Student: The target is a bacterial protein containing the core domain of the adaptor protein ClpS: MDADGEKSLILHNDNVNTFQFVIESLIDVCKHTTEQAEQCAYLVHYKGKCDVKQGSFDFLRPMRHELVERGLNATID

The starting nanobody, numbered sequentially along its chain, is: EVQLVESGGGQVETGGSLRLSCQASGSISDLALVAWFRQRPGKEREFVATIFSATGKITYGSSVKGRFTISRDNAKSTVYLQMNSLKPEDTAVYYCYAEYKRIPSWGQGTQVTVSS

This is the structural model for those sequences.
């Protein structure tokens, strides 16, 4: 079990999902403000990925699961 | 689904300017976002600029920031891309893009050619 520090939930670009779907998912799942979600949607499209939440593995795991269930490409690093 | 029609493309010399227009069917005030993309020869389609309707946030790709300006005129249902200080690497097909209720729409593209 990882108790040593903060992990990052990373959303990766895909060629399928619209900006609005990503934005709404980040607001719903990661509790972003609209401005945070818009910035992340922009970074995902421009830079290929965005750090969307930080926390312990146990905190992030259900968020990653939900994003993946929605069809988004998310990992914990 | 929104219909998008680009215009304003053409050939221009390095350092010149062009303004692209994108006419949308219906009201663009209902669109969640409007954007421009481009596809340079031999490259994947890349993001140029976006207006997010919810906050009014405008973003630009790093290679065009400071030279290009995206804008919209709701009364004319039109999105613009003002392109200044054009370079040969700006040669591409430029596509208008919009999202309405999570449904993406693309224009047909308009060619911009910047000669040396």

Tutor: All the structures and changes in binding that follow come from computation, not measurement.

Student: What happens with valine in place of Leu33 and asparagine in place of Ser53?

Tutor: The pair is predicted to improve binding, and this candidate becomes the parent, the design that further substitutions build on. Val33 in CDR1 rests against the target's Phe19, as leucine did, while position 53 in CDR2 has no steady contact before or after. The shorter, branched valine may fit Phe19 more neatly, but the contacts show no clear cause, and neither substitution can take the credit alone.

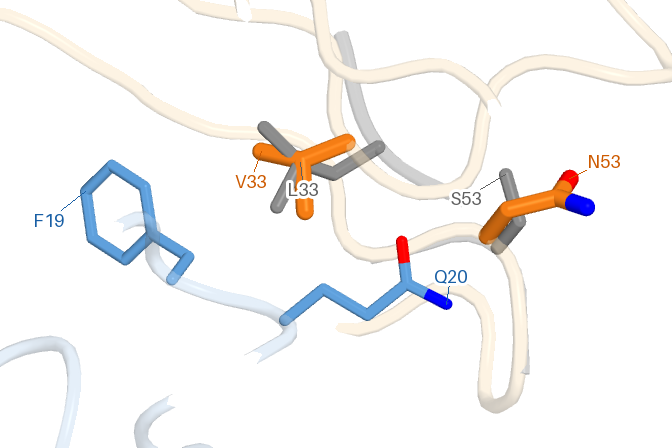
Valine replaces Leu33 and asparagine replaces Ser53, with old side chains in gray, new ones in orange and the target's Phe19 and Gln20 in blue. These views use one predicted model apiece and draw its polar contacts as dashes; the discussion ignores those that don't recur across predictions.

Student: And tryptophan in place of Phe52?

Tutor: That candidate scores far below the parent and is dropped. Phe52 in CDR2 nestles among the target's Phe19, Ile23, Glu38 and Tyr42, whereas tryptophan yields no reliable model of the complex. The site may be too snug for a double ring.

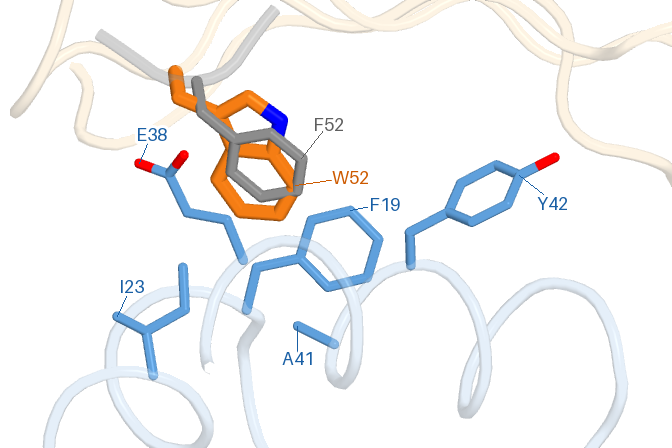
Tryptophan replaces Phe52, shown with the target's Phe19, Ile23, Glu38, Ala41 and Tyr42.

Student: What about tryptophan in place of Tyr97?

Tutor: It is expected to be a much weaker binder, so Tyr97 stays. This CDR3 tyrosine leans on the target's Phe19, and with tryptophan the nanobody finds no convincing placement. Being aromatic is apparently not enough here; the ring's size and shape probably matter too.

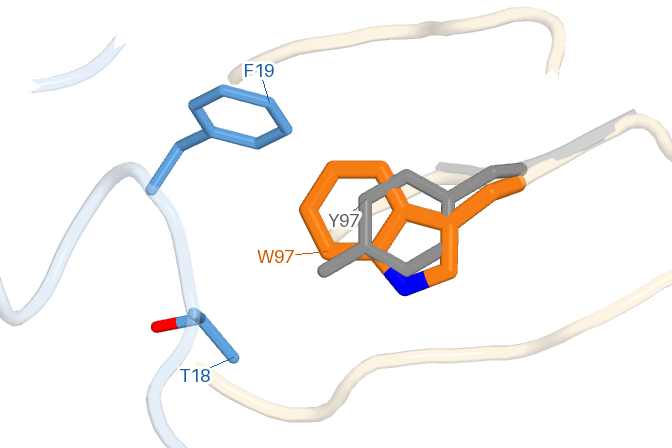
Tryptophan replaces Tyr97 near the target's Thr18 and Phe19, with the variant overlaid on the parent's pose.

Student: Suppose we put lysine in place of Phe52 and methionine in place of Arg102?

Tutor: Together they are predicted to impair binding severely, and neither is kept. In the parent, Arg102 in CDR3 forms a salt bridge with the target's Glu24 and a backbone hydrogen bond to Gln20. Methionine cannot form that bridge, and lysine brings a charge into the largely nonpolar site of Phe52. Either could contribute, and there is no dependable structure to consult.

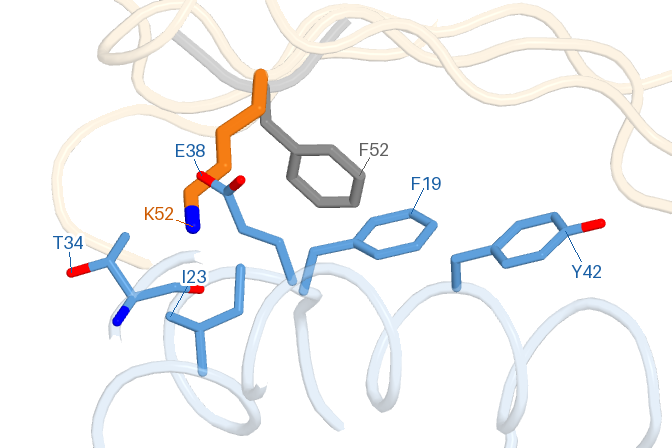
Lysine replaces Phe52 near the target's Phe19, Ile23, Thr34, Glu38 and Tyr42, with the variant overlaid on the parent's pose.

Student: How does leucine in place of Phe52 fare?

Tutor: It scores far below the parent, which stays as it is. The binding mode becomes uncertain even though leucine is hydrophobic. It probably cannot fill the space between the target's Phe19, Ile23 and Tyr42 as a flat phenyl ring does.

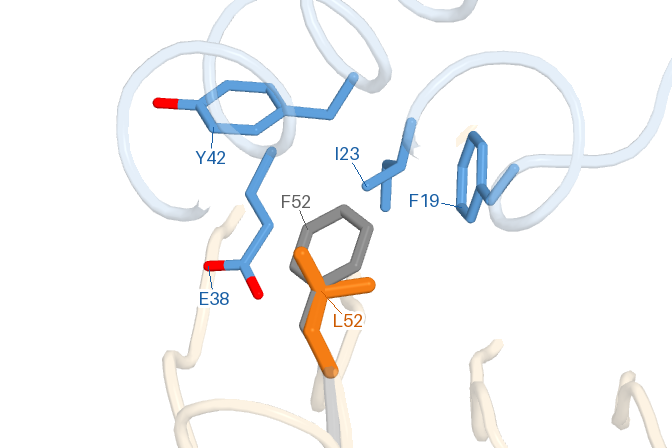
Leucine replaces Phe52, shown with the target's Phe19, Ile23, Glu38 and Tyr42.

Student: What does valine in place of Arg102 do?

Tutor: It is predicted to improve binding, and the new parent carries it. The salt bridge to the target's Glu24 and the backbone hydrogen bond to Gln20 disappear, and valine settles against Gln20 and Phe21 instead. An exposed salt bridge often earns little because water competes for both charges, so covering nonpolar surface with a compact side chain may be the better trade.

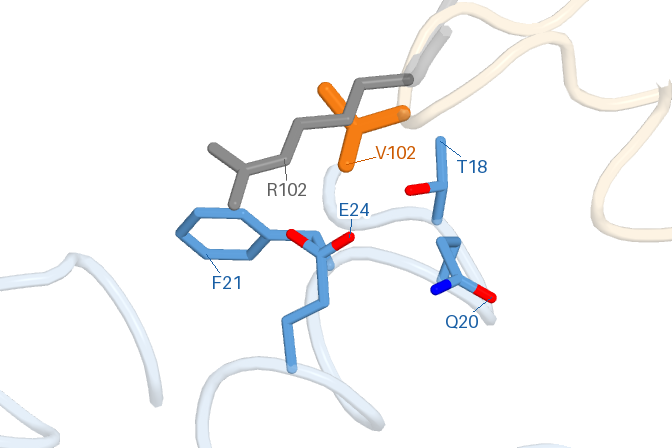
Valine replaces Arg102, shown with the target's Thr18, Gln20, Phe21 and Glu24.

Student: Next, tryptophan in place of Thr50 and histidine in place of Ala54?

Tutor: A much weaker binder is expected, and both are discarded. These small CDR2 residues only graze the target, Thr50 at Phe19 and Ala54 at Thr34 and Glu38. With rings at both positions, no trustworthy pose emerges. A light contact need not mean spare room, and either ring might crowd the interface.

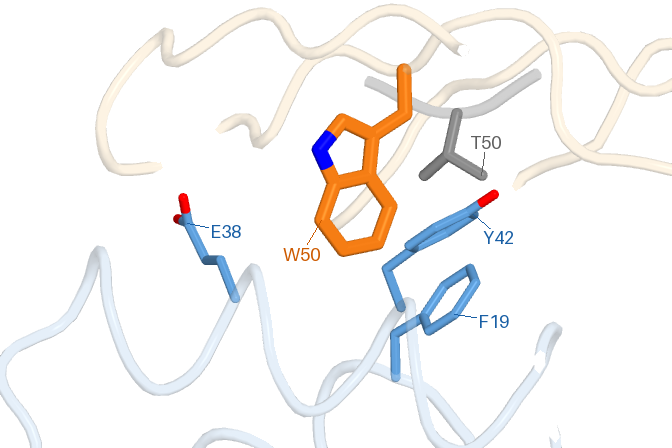
Tryptophan replaces Thr50, shown with the target's Phe19, Glu38 and Tyr42.

Student: What if leucine in place of Phe52 comes with isoleucine in place of Tyr97?

Tutor: This candidate falls far below the parent and is set aside. Both original rings touch the target's Phe19, and without them the complex cannot be modelled with confidence. Leucine at 52 is already a heavy setback alone, so we learn little about isoleucine at 97.

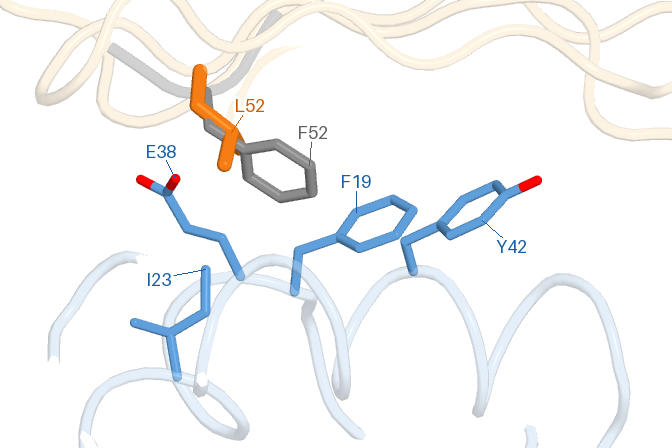
Leucine replaces Phe52 near the target's Phe19, Ile23, Glu38 and Tyr42, with the variant overlaid on the parent's pose.

Student: How about glycine in place of Lys57 and phenylalanine in place of Thr59?

Tutor: The result is expected to be a stronger binder, and it becomes the parent. In CDR2, Lys57 lay against the target's Glu38 and Gln39 and hydrogen-bonded to Gln39; glycine merely brushes Glu38. Meanwhile Phe59 keeps threonine's contact with Tyr42 and reaches Gln39 too. Plausibly the ring covers more of this helical surface and losing the lysine makes room for it, though their separate effects are unknown.

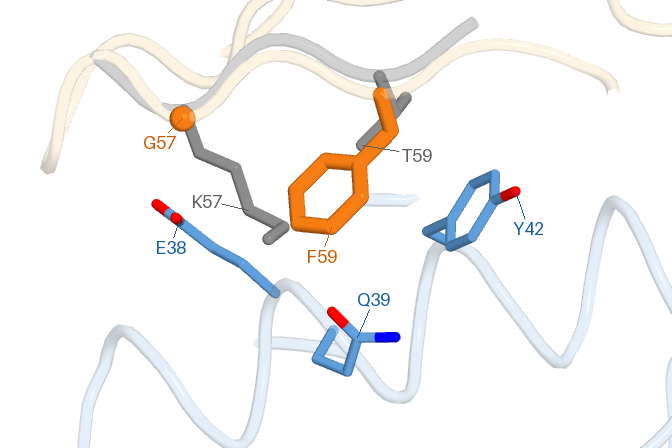
Phenylalanine replaces Thr59 and glycine replaces Lys57, shown with the target's Glu38, Gln39 and Tyr42.

Student: And methionine in place of Thr55, with asparagine in place of Glu99?

Tutor: They are predicted to impair binding greatly, so the parent is unchanged. Thr55 in CDR2 sits against the target's Thr34, Glu35 and Glu38, hydrogen-bonding to Glu38. Glu99 in CDR3 touches Thr18 and Phe19 and hydrogen-bonds to the backbone of Phe19 and Gln20. The candidate has no reliable pose, perhaps because methionine lacks the hydroxyl, or because asparagine is shorter than glutamate and uncharged.

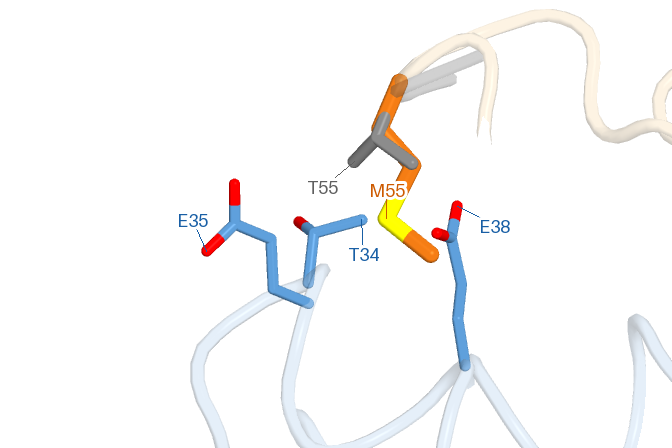
Methionine replaces Thr55 near the target's Thr34, Glu35 and Glu38, with the variant overlaid on the parent's pose.

Student: What about asparagine in place of Thr55 and tyrosine in place of Glu99?

Tutor: That pair also scores far below the parent and is not kept. Again the placement is uncertain. Asparagine can donate a hydrogen bond to the target's Glu38, but with different geometry from threonine, and tyrosine is a bulky stand-in for a carboxylate beside the target's backbone. The blame cannot be divided between them.

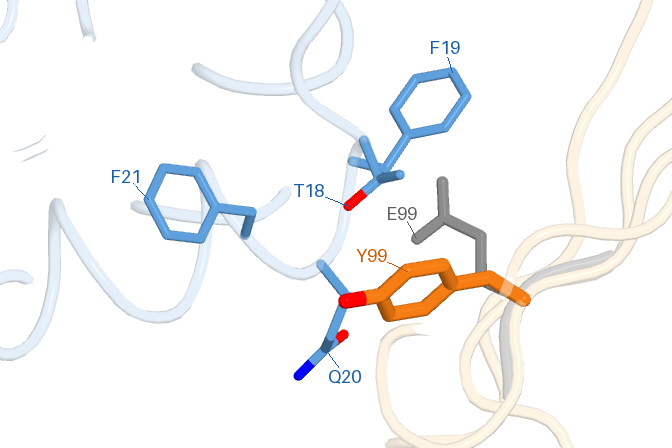
Tyrosine replaces Glu99 near the target's Thr18, Phe19, Gln20 and Phe21, with the variant overlaid on the parent's pose.

Student: What comes of isoleucine in place of Val33 and threonine in place of Phe59?

Tutor: Predicted binding is much weaker, so Val33 and Phe59 remain. Ile33 still meets the target's Phe19, and Thr59 meets Tyr42 but not Gln39. Two framework residues also lose their contacts: the nanobody's Phe37 with the target's Phe19, and its Phe47 with the target's Tyr46. That suggests the whole nanobody sits differently, whether from extra bulk at 33, the missing ring at 59, or both.

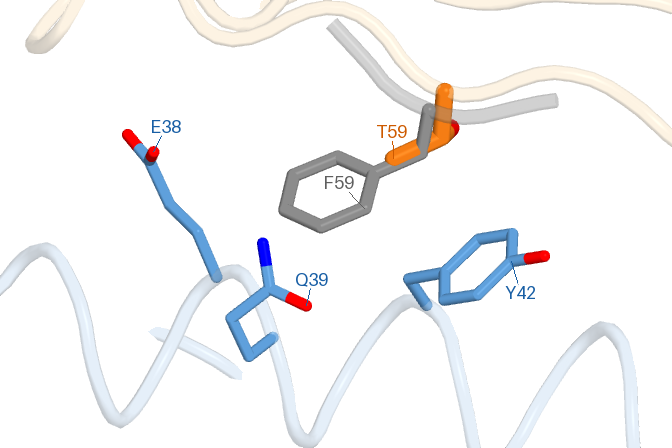
Threonine replaces Phe59, shown with the target's Glu38, Gln39 and Tyr42.

Student: And alanine in place of Gly57?

Tutor: It scores about level with the parent, which keeps its glycine. Alanine skims the target's Glu38 just as glycine does. There seems to be room for a methyl group, but little for it to gain.

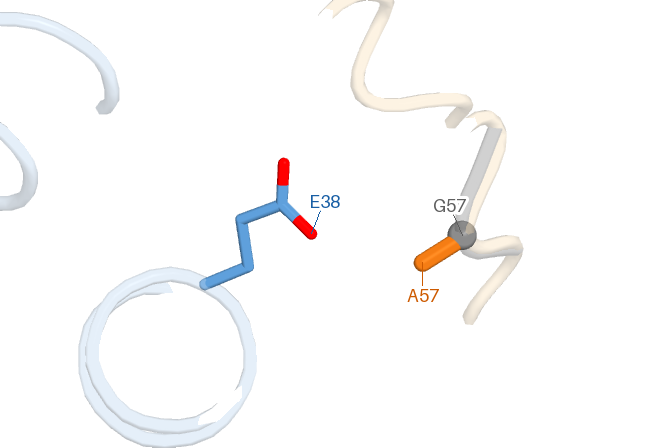
Alanine replaces Gly57, shown with the target's Glu38.

Student: How do aspartate in place of Gly57 and arginine in place of Tyr97 fare?

Tutor: The candidate is expected to be a far weaker binder and is dropped. No credible complex emerges. Aspartate would bring a negative charge near the target's Glu38, and arginine would swap the ring beside the target's Phe19 for a flexible, charged chain. Either is a plausible cause.

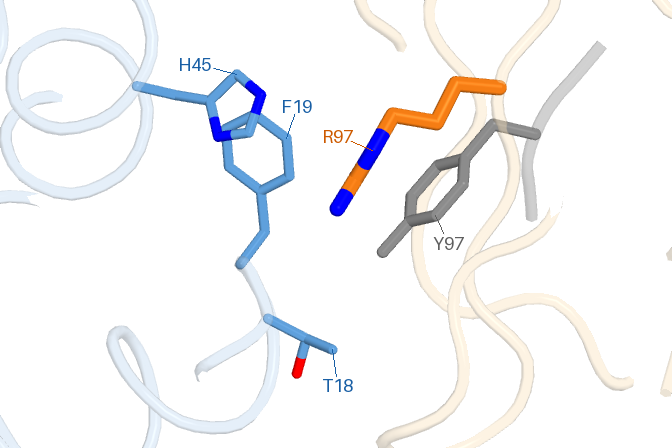
Arginine replaces Tyr97, shown with the target's Thr18, Phe19 and His45.

Student: What does leucine in place of Phe52 do in the current parent?

Tutor: Once more it is predicted to impair binding sharply, and Phe52 stays. The pose is again unreliable, so the substitutions gained at 57, 59 and 102 apparently cannot make up for losing the ring against the target's Phe19, Ile23, Glu38 and Tyr42.

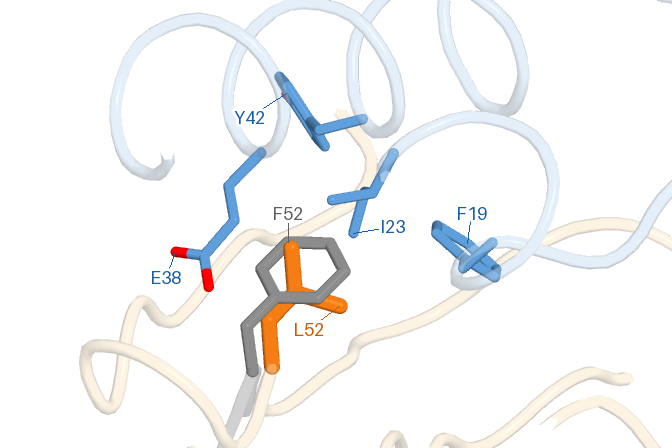
Leucine replaces Phe52, shown with the target's Phe19, Ile23, Glu38 and Tyr42.

Student: Suppose we put isoleucine in place of Val102 and glycine in place of Pro104?

Tutor: Predicted binding is essentially unchanged, and the parent is retained. Ile102 keeps valine's contacts with the target's Gln20 and Phe21 and adds a backbone hydrogen bond to Thr18. Gly104 only just reaches Thr18, where proline sat firmly. A gain and a loss may cancel, or this stretch of CDR3 may simply be tolerant.

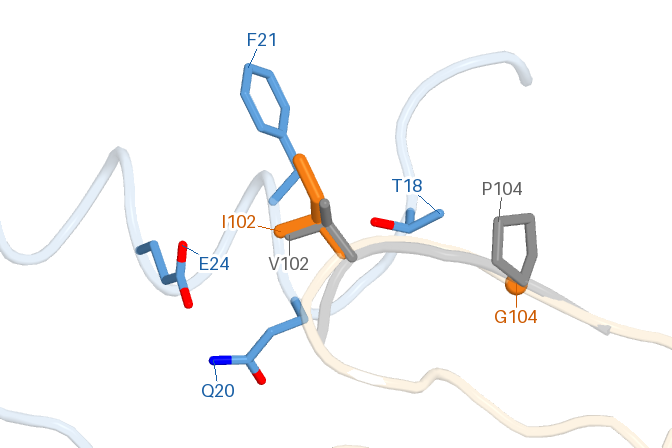
Isoleucine replaces Val102 and glycine replaces Pro104, shown with the target's Thr18, Gln20, Phe21 and Glu24.

Student: What about histidine in place of Phe52 and leucine in place of Phe59?

Tutor: This one scores far below the parent, and both phenylalanines stay. Each touches the target's Tyr42, and replacing them leaves no well-defined pose. Histidine is smaller and more polar, and leucine offers no flat face to Gln39 and Tyr42. Given the other results at 52, histidine might suffice to explain it, but it is not isolated here.

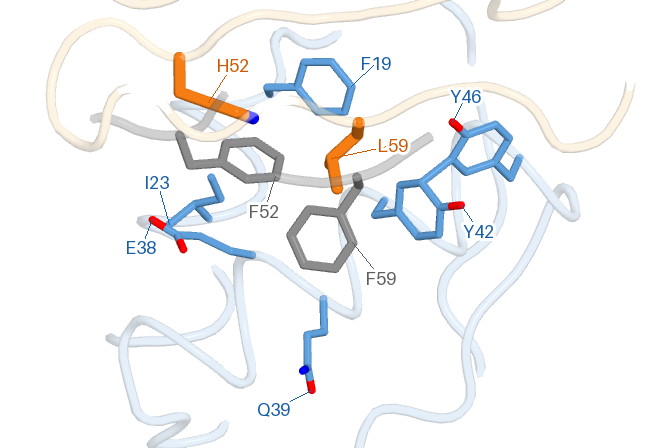
Histidine replaces Phe52 and leucine replaces Phe59, shown with the target's Phe19, Ile23, Glu38, Gln39, Tyr42 and Tyr46.

Student: And glutamine in place of Tyr97, with arginine in place of Pro104?

Tutor: They are predicted to impair binding, though less drastically, and are not carried forward. Gln97 makes only a glancing contact with the target's Phe19. Arg104 maintains the contact with Thr18 and adds a hydrogen bond to the backbone of the target's Asn17. One reading is that this bond does not repay the lost ring contact.

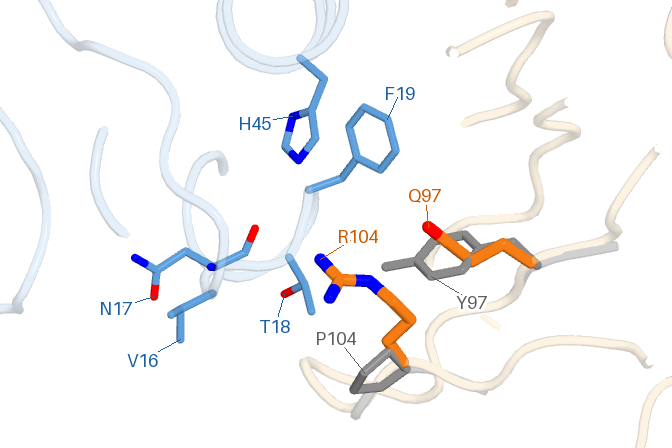
Arginine replaces Pro104 and glutamine replaces Tyr97, shown with the target's Val16, Asn17, Thr18, Phe19 and His45.

Student: What happens with histidine in place of Glu99?

Tutor: A much weaker binder is expected, so Glu99 is kept. This substitution alone leaves the complex without a dependable model. Glutamate's carboxylate is well suited to accepting hydrogen bonds from the backbone of the target's Phe19 and Gln20. Histidine probably cannot match its reach and charge, which would also fit the results with asparagine and tyrosine.

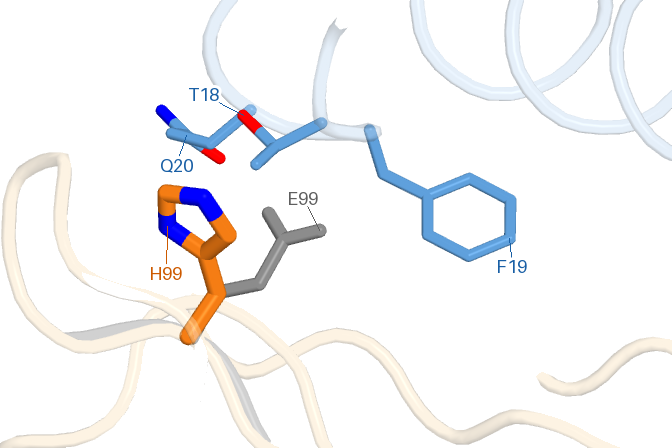
Histidine replaces Glu99 near the target's Thr18, Phe19 and Gln20, with the variant overlaid on the parent's pose.

Student: Which design comes out best overall?

Tutor: The current parent, with Val33, Asn53, Gly57, Phe59 and Val102. It is predicted to bind far better than the starting nanobody, although its modelled interface is only moderately confident. Its sequence is: EVQLVESGGGQVETGGSLRLSCQASGSISDLAVVAWFRQRPGKEREFVATIFNATGGIFYGSSVKGRFTISRDNAKSTVYLQMNSLKPEDTAVYYCYAEYKVIPSWGQGTQVTVSS

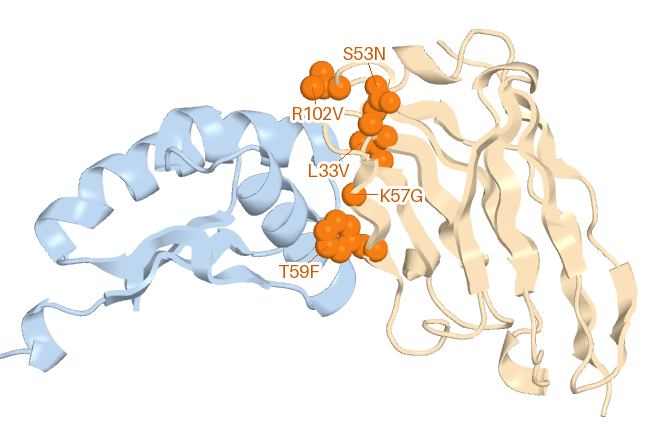
The whole final complex shows the target in pale blue and the nanobody in pale orange, with side chains that differ from the start as orange spheres.

Student: So what does this target want from a binder?

Tutor: The predictions favor a close hydrophobic fit around the target's Phe19, supplied by the nanobody's Val33, Phe37, Phe47, Phe52 and Tyr97. Position 52 prefers phenylalanine to both larger and smaller alternatives, and 97 does best with tyrosine. Glutamate is favored at 99, facing the target's backbone. Threonine at 55, hydrogen-bonded to Glu38, looks worth keeping, although it is only ever changed along with 99.

Toward the edges, they favor a compact, branched nonpolar residue at 102 against the target's Gln20 and Phe21, and phenylalanine at 59 against Gln39 and Tyr42, paired with glycine or alanine at 57. The framework's Tyr60 and Ser62 add hydrogen bonds to the target's Tyr42 and Tyr46, respectively, though neither position is varied.

They disfavor extra bulk or charge in the cluster around Phe19, large rings at 50 and 54 together, and giving up a well-fitted aromatic contact for a polar one at the rim.